An arginine in a surface loop is the landmark of this site on the target, an ABC transporter ATPase from Bacteroidota. The binder is a helical miniprotein of 66 residues.

Target sequence: MYVNFNDLNKNSKVWVFQSSPEIPESLLDNISNDSKDFLNQLNSHGNSLKGSFKLIYNHFLVIAVENIENEISGCSIDTITRFIKNLELIYNLSFFDRLIVKYKEHNNIKSTSLHEFKSDCKTKKISDKVTVFNNLVKNIDELENIWETNIQNTWLKRFLDDE

Starting binder: SMEELQEDVALLIYLEAKQSAKTPEELYELFRKELERQEKLKKYAKSKKGAKAVAKIFKNFVKEDQ

A model of the two together, with the target as the first chain:
């Protein structure tokens, strides 16, 4: 059941999907309507699940679903993944390209290859304080507090030269 | 190198699966399933050589977590 994002409990599960390329403005309404339709059909063991979505910076689609028993099987990652794969096919976008890193530079979202990102971290072309996106956040509380964050708070810190 | 990029992507997939999995068996299943779904690694992961490498990489990630 689609609800307003602010109506969800902060312990609600989230999945963050980053788009490659940037989502065209002309597709935002279509993706929003598809996300609402998906969430309205969402259930666990015959019970309706409350859920919502966000489109952030035209680069990220966030799916949020309220936990019933803090069970992953209540809304499986397979169900979410199938929906996102359908969006990829319909709109010719990629939400699963793990070779793309997005970071923030002067209030602009930059996208680069993982290879270039690693190189630029080692040569200090990218600051060890760069703002990145922790797409591994688990719930709305983490999304609000540690999603857009310093690289040091993310798995990407492994590419910094700490020696 | 391509091997280094494959390992970094595999690590990210492992970290994603670790957040969802409740048991070591579920963790491996989620990891393997998503690695196969990754288009750039699909053919390698399905090969005999790649399947042995995937299992070895997974074991190493689990050891590093301990």
């Amino acid at each position: 059941m689609y609800v307003n994002f602010n109506d969800l409990n902060k312990n609600s599960k989230v999945w963050v999907f980053q788009s490659s390329p940037e989502i065209p403005e002309s597709l935002l309404d279509n993706i929003s309507n598809d996300s609402k339709d998906f969430l309205n059909q969402l259930n666990s063991h015959g019970n309706s699940l409350k859920g919502s979505f966000k489109l952030i910076y035209n680069h990220f689609l966030v799916i949020a679903v309220e936990n019933i028993e803090n069970e992953i099987s209540g809304c499986s990652i397979d169900t979410i993944t199938r929906f996102i794969k359908n969006l990829e096919l319909i709109y010719n976008l990629s939400f699963f390209d793990r070779l793309i890193v997005k970071y923030k530079e002067h209030n602009n979202i930059k996208s680069t290859s993982l290879h270039e990102f690693k190189s630029d971290c080692k040569t200090k072309k990218i600051s060890d304080k760069v703002t990145v996106f922790n797409n591994l956040v688990k719930n709305i509380d983490e999304l609000e507090n540690i999603w857009e964050t310093n690289i040091q708070n993310t798995w990407l810190k492994r590419f910094l030269d700490d020696e | 190198s391509m091997e280094e990029l494959q390992e970094d992507v595999a690590l990210l997939i492992y970290l994603e699966a670790k957040q969802s999995a409740k048991t070591p068996e579920e963790l491996y299943e989620l990891f393997r399933k998503e690695l196969e779904r990754q288009e750039k690694l699909k053919k390698y992961a399905k090969s005999k050589k790649g399947a042995k490498a995937v299992a070895k990489i997974f074991k190493n990630f689990v050891k590093e977590d301990q």

All structures and binding effects here are computed, judged from predicted interfaces rather than measured. Each mutant alters the working design, the best binder so far, which is initially the starting sequence.

## Mutant 1

Binder L11 packs against target W155 and R158, while binder Q19 touches target K138 and hydrogen-bonds to the L136 backbone. Is the L11F, Q19K mutant predicted to enhance affinity, reduce it or be neutral?

Result: Predicted to enhance it, so this becomes the working design. F11 touches only R158, while K19 hydrogen-bonds to the target backbone at V14 and V137. Lysine's reach may help, though neither mutation is tested alone.

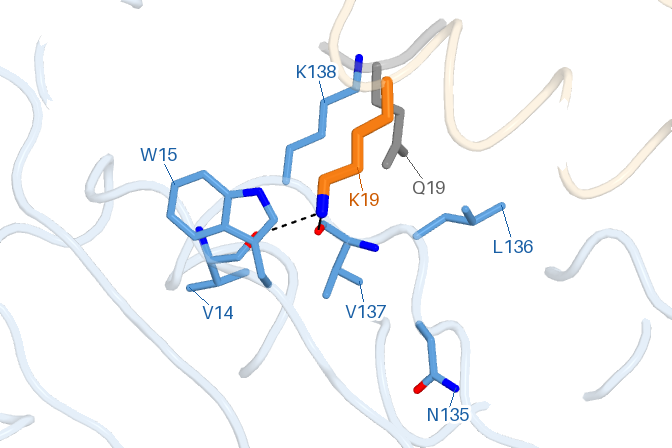
Q19K near target V14, V137 and K138, with the old side chain gray, the new one orange and target residues blue. In every panel, a dashed line is a polar contact in that particular model; some don't hold up in repeat predictions, and the text doesn't count them.

## Mutant 2

Binder L12 lies against target R98, L136 and W155, and K19 bonds to the target backbone. Would L12Q with K19D likely compromise the binder's hold?

Result: Yes, a looser hold is predicted. Q12 bonds to the R98 backbone but leaves L136, and D19 loses the backbone bonds, which a carboxylate cannot donate. Both losses plausibly contribute.

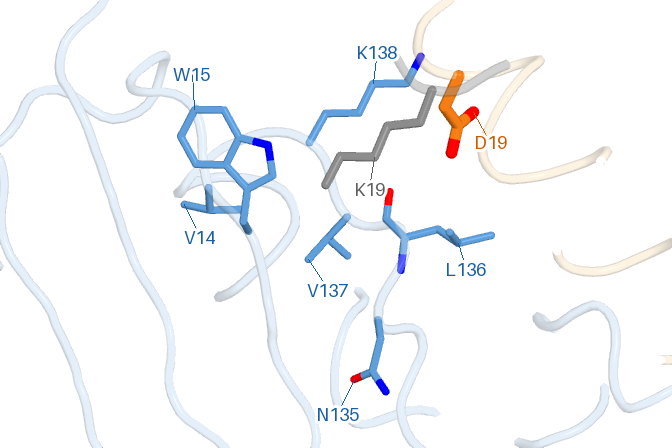
K19D beside target V14, V137 and K138.

## Mutant 3

Binder L12 meets target R98, L136 and W155, K22 grazes target I72, and E34 forms a salt bridge with R98. Do L12Y, K22L and E34Q improve complementarity?

Result: No, predicted binding worsens greatly. Y12 keeps the same neighbors, L22 has no lasting contact, and Q34 trades the salt bridge for a hydrogen bond. These modest changes do not explain so large a drop.

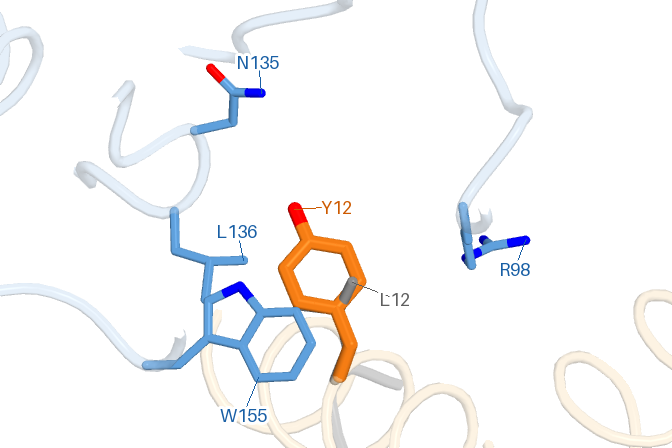
L12Y among target R98, L136 and W155.

## Mutant 4

In the binder's first helix, L5 packs against target L99, L114 and H115, and D8 pairs with target K118 and R158. How should L5W with D8V be classified?

Result: Strongly affinity-reducing in the prediction, with no reliable placement of the binder. Valine cannot form salt bridges, and tryptophan may be too bulky here.

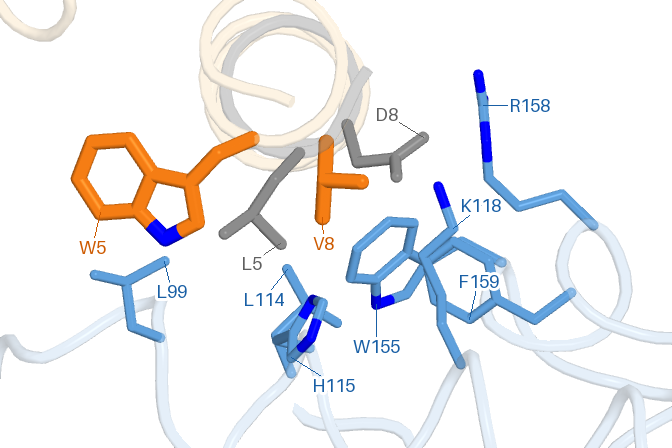
L5W and D8V, overlaid on the earlier pose, near target L114, K118 and R158.

## Mutant 5

Binder L12 sits among target R98, L136 and W155, S20 has no steady partner, and E34 pairs with R98. Would L12Y, S20D and E34N loosen the hold?

Result: Unlikely; it is predicted to tighten, and all three mutations carry forward. Y12 keeps leucine's neighbors, D20 hydrogen-bonds to target W15 and packs on I77, and the backbone of N34 bonds to R98. Binder Q38 also gains a bond to target D97. Since L12Y appears in mutant 3 too, the difference lies in its companions.

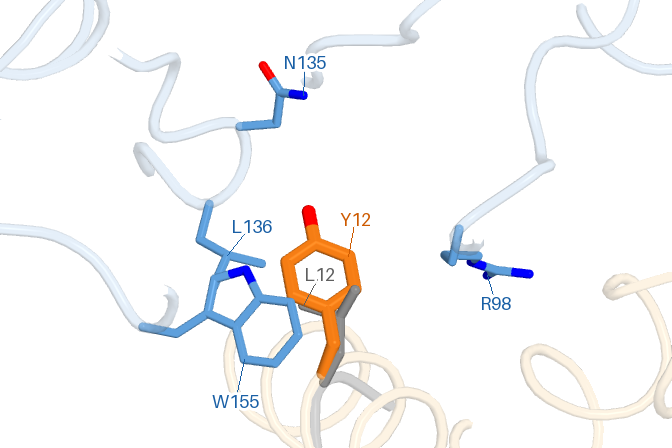
L12Y next to target R98, L136 and W155.

## Mutant 6

Binder E16 forms a salt bridge with target R98, and N34 bonds to the same arginine. Do E16Q and N34S improve the fit?

Result: No, modelled binding worsens. Q16 keeps a hydrogen bond without the charge pairing, and S34 only brushes R98. A weaker grip on this arginine is the likely cause.

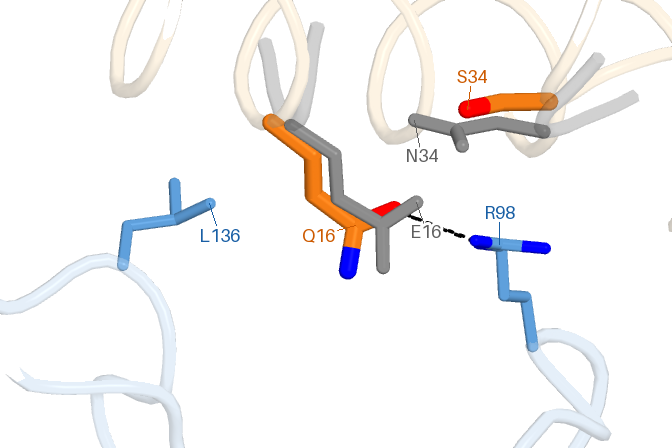
E16Q and N34S near target R98 and L136.

## Mutant 7

Binder F11 touches target R158, K22 sits near the like-charged target K13, N34 bonds to target R98, and Q38 to D97 and R98. Are F11H, K22F, N34Q and Q38S together enhancing, reducing or neutral?

Result: They are predicted to reduce affinity sharply, and the binding pose becomes uncertain. Disturbed bonding around R98 may contribute, but no single mutation can be blamed.

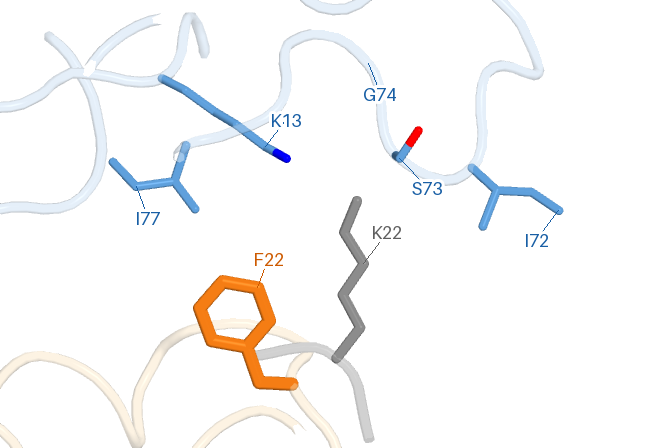
K22F, overlaid on the earlier pose, near target K13, I72 and I77.

## Mutant 8

Binder D8 pairs with target K118 and R158, and E16 with target R98. Would D8M and E16Y compromise the hold?

Result: Yes, severely in the prediction, which finds no convincing pose. Both mutations remove an acid facing basic residues, and added bulk apparently cannot compensate.

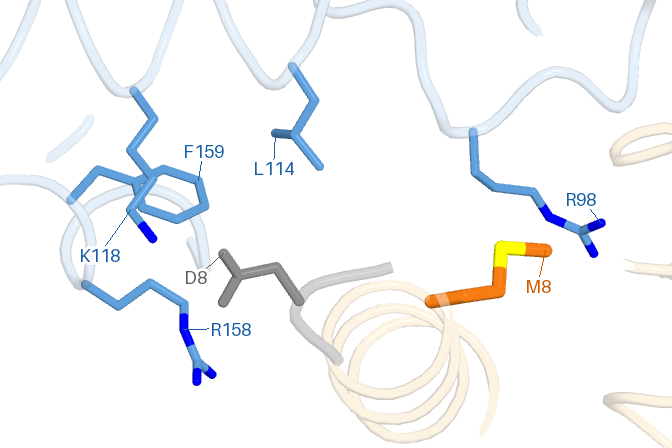
D8M, overlaid on the earlier pose, near target K118, R158 and F159.

## Mutant 9

Binder Y12 packs on target R98, L136 and W155, K19 bonds to the target V14 backbone, and R37 rests on target T81 and F96. Do Y12D, K19Q and R37E improve complementarity?

Result: No, predicted binding is far worse, with no dependable pose. Aspartate probably suits the hydrophobic patch poorly, and E37 may repel nearby target D97.

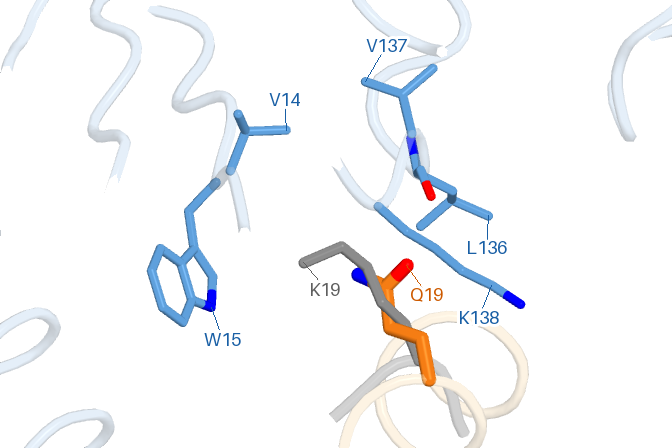
K19Q beside target V14, L136 and K138.

## Mutant 10

Binder K22 neighbors target K13, R37 packs on target T81 and F96, and Q38 bonds to target D97 and R98. Which way do K22L, R37K and Q38S move affinity?

Result: Steeply down in the prediction, leaving the pose unresolved. Lysine keeps the charge at 37 but lacks arginine's flat guanidinium group, which may matter, though its effect is not isolated.

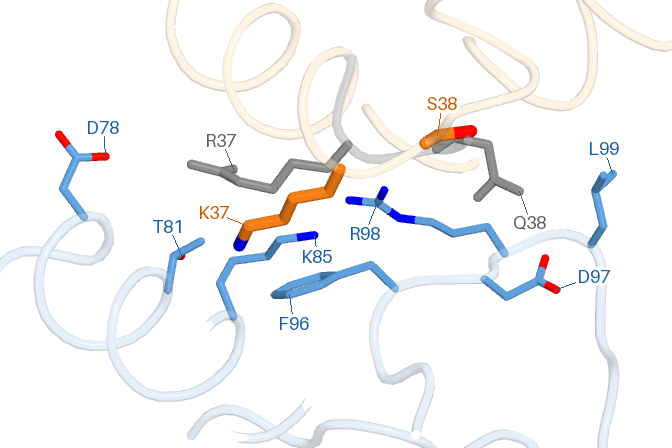
Q38S and R37K, overlaid on the earlier pose, near target T81, F96, D97 and R98.

## Mutant 11

Binder D20 bonds to target W15, and Q38 to target D97 and R98. Would D20T with Q38N weaken the hold?

Result: Yes, a much weaker hold is expected. T20 loses W15 and I77, and the shorter N38 merely skims R98. Binder N34 also loses its bond to R98, so the cost may be spread over both regions.

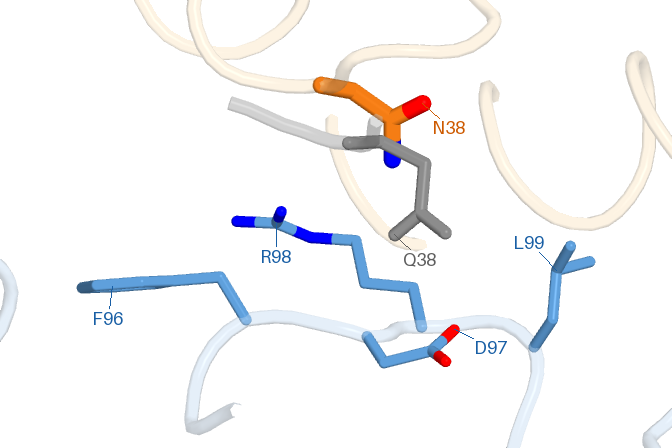
Q38N beside target D97 and R98.

## Mutant 12

Binder Y14 has no steady partner, K22 lies near target K13, and Q38 bonds to target D97 and R98. Do Y14M, K22S and Q38S improve the fit?

Result: No, computed binding worsens. None of the new residues holds a contact, and the bond from binder N34 to R98 disappears. The lost bonds may contribute, but so might the other mutations.

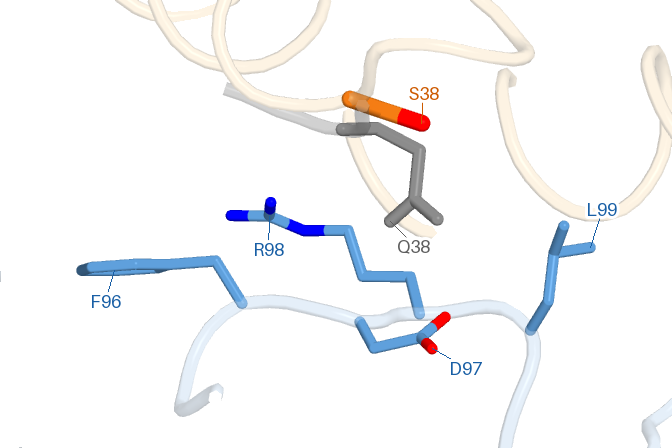
Q38S near target D97 and R98.

## Mutant 13

Binder D20 bonds to target W15, N34 bonds to target R98, and R37 packs on target T81 and F96. How should D20L, N34D and R37L be classified?

Result: Strongly affinity-reducing, by prediction. D34 gains a salt bridge with R98, but L20 loses the W15 bond and L37 falls out of contact. The new ion pair apparently cannot cover these losses.

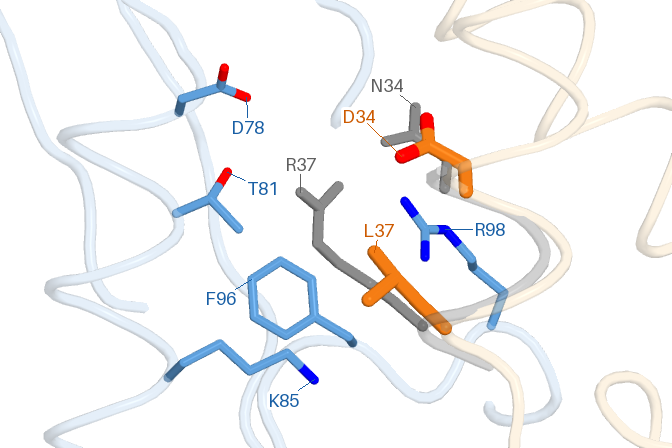
R37L and N34D near target T81, F96 and R98.

## Mutant 14

Binder D8 and E16 pair with target K118, R158 and R98, while K22 sits near target K13. Would D8S, E16L and K22F compromise the hold?

Result: Yes, heavily in the model, which cannot place the binder with confidence. Serine, valine and methionine at 8 have each accompanied this outcome, suggesting that the charge matters.

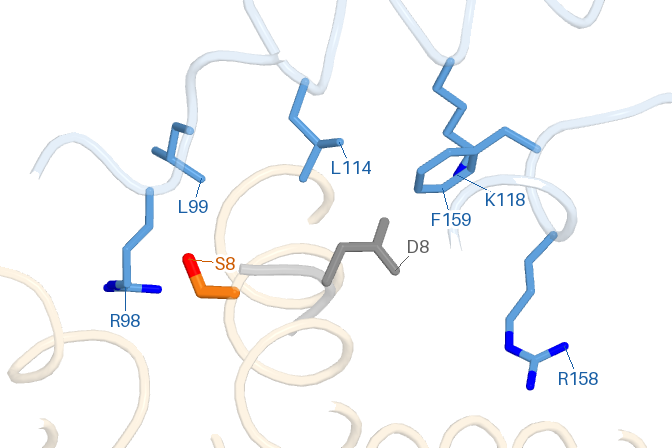
D8S near target K118, R158 and F159.

## Mutant 15

Binder F11 touches target R158, K22 neighbors target K13, and N34 and Q38 bond to the target's R98 loop. Do F11L, K22Y, N34L and Q38H improve complementarity?

Result: No, predicted binding falls sharply and no clear pose emerges. Leucine at 34 may suit this polar spot badly, but the other mutations cloud the cause.

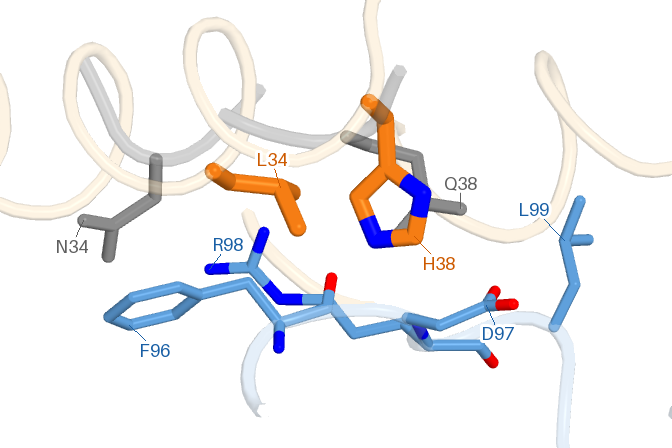
Q38H and N34L, overlaid on the earlier pose, near target F96, D97 and R98.

## Mutant 16

Binder K22 lies near target K13, Q38 bonds to target D97 and R98, and N60 has no steady partner. Are K22M, Q38S and N60E together enhancing, reducing or neutral?

Result: They are predicted to enhance affinity and join the working design. M22 and E60 make no lasting contact, S38 grazes target L99, and binder K19 regains its bond to the target V137 backbone. Q38's bonds are therefore dispensable here. Relief of lysine repulsion cannot be the whole explanation, since mutant 12 also removes K22 and carries Q38S.

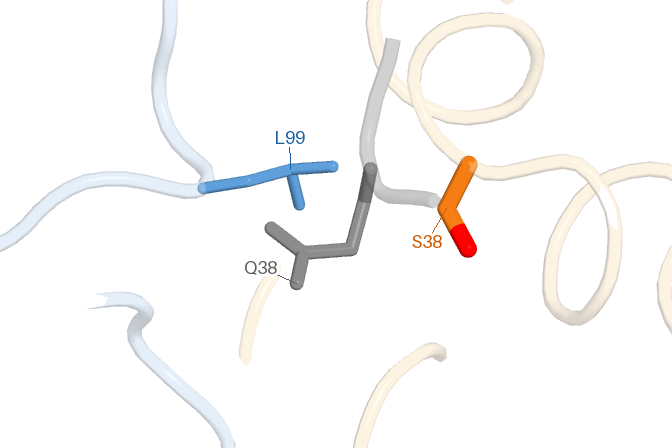
Q38S near target L99, with the old binder overlaid on the new pose.

## Mutant 17

Binder F11 packs on target W155 and R158, while Q6, F31 and D65 make no steady target contact. Would Q6L, F11A, F31L and D65A loosen the hold?

Result: Unlikely; a tighter hold is predicted, and all four carry forward. A11 only brushes R158, and the others remain out of contact. The contacts do not explain the gain, though alanine and leucine may favor the binder's helices.

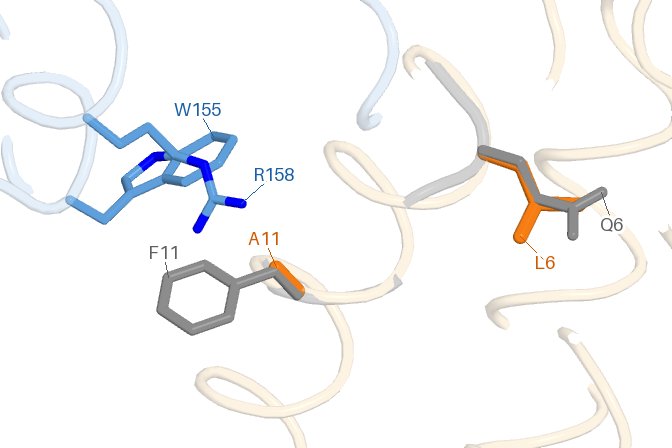
F11A and Q6L, shown with target W155 and R158.

## Mutant 18

Binder L30 now packs on target F96, and N34 bonds to the target backbone at F96 and R98. Do L30D and N34K improve the fit?

Result: No, predicted binding is far worse and the pose is unreliable. A likely reason is that aspartate puts charge against an aromatic ring, while lysine brings positive charge toward R98.

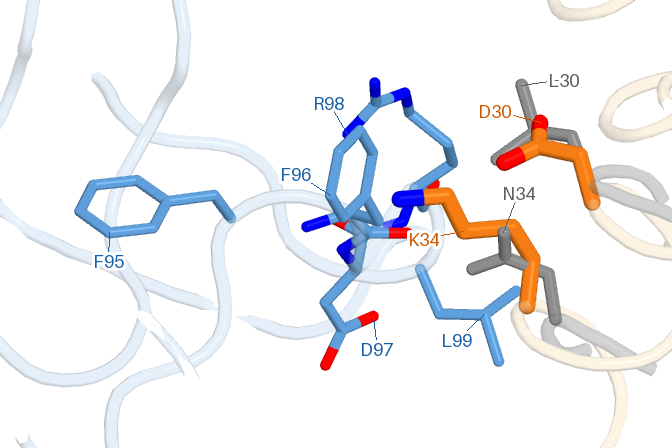
N34K and L30D, overlaid on the earlier pose, near target F96 and R98.

## What the target wants

The best design is mutant 17, which has a confidently modelled interface and is predicted to bind far better than the start.

Final binder: SMEELLEDVAAYIYLEAKKDAMTPEELYELLRKNLERSEKLKKYAKSKKGAKAVAKIFKEFVKEAQ

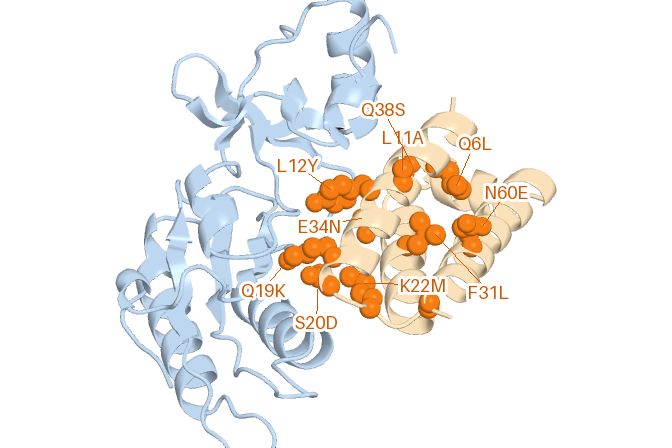
The final complex, with the target pale blue, the binder pale orange and side chains that differ from the start as orange spheres.

The predictions favor a first helix that combines acids with nonpolar packing. Binder D8 pairs with target K118 and R158, E16 pairs with target R98, and D20 accepts a hydrogen bond from target W15. Position 12 suits a large side chain such as tyrosine or leucine against target R98, L136 and W155, supported by binder L5, V9, I13 and L15. At 19, lysine reaches the target backbone at V14 and V137.

On the second helix, the predictions favor leucine at 30 against target F96, asparagine at 34 for bonding to the R98 loop, and arginine at 37, which finally pairs with target D97. Positions 11 and 38 can be small, and 22 needs no charge.

The changes to avoid, on these predictions, are removing the acids at 8, 16 or 20, placing aspartate at 12 or 30, and replacing N34 or R37. Because every mutant combines several mutations, each of these preferences remains an inference.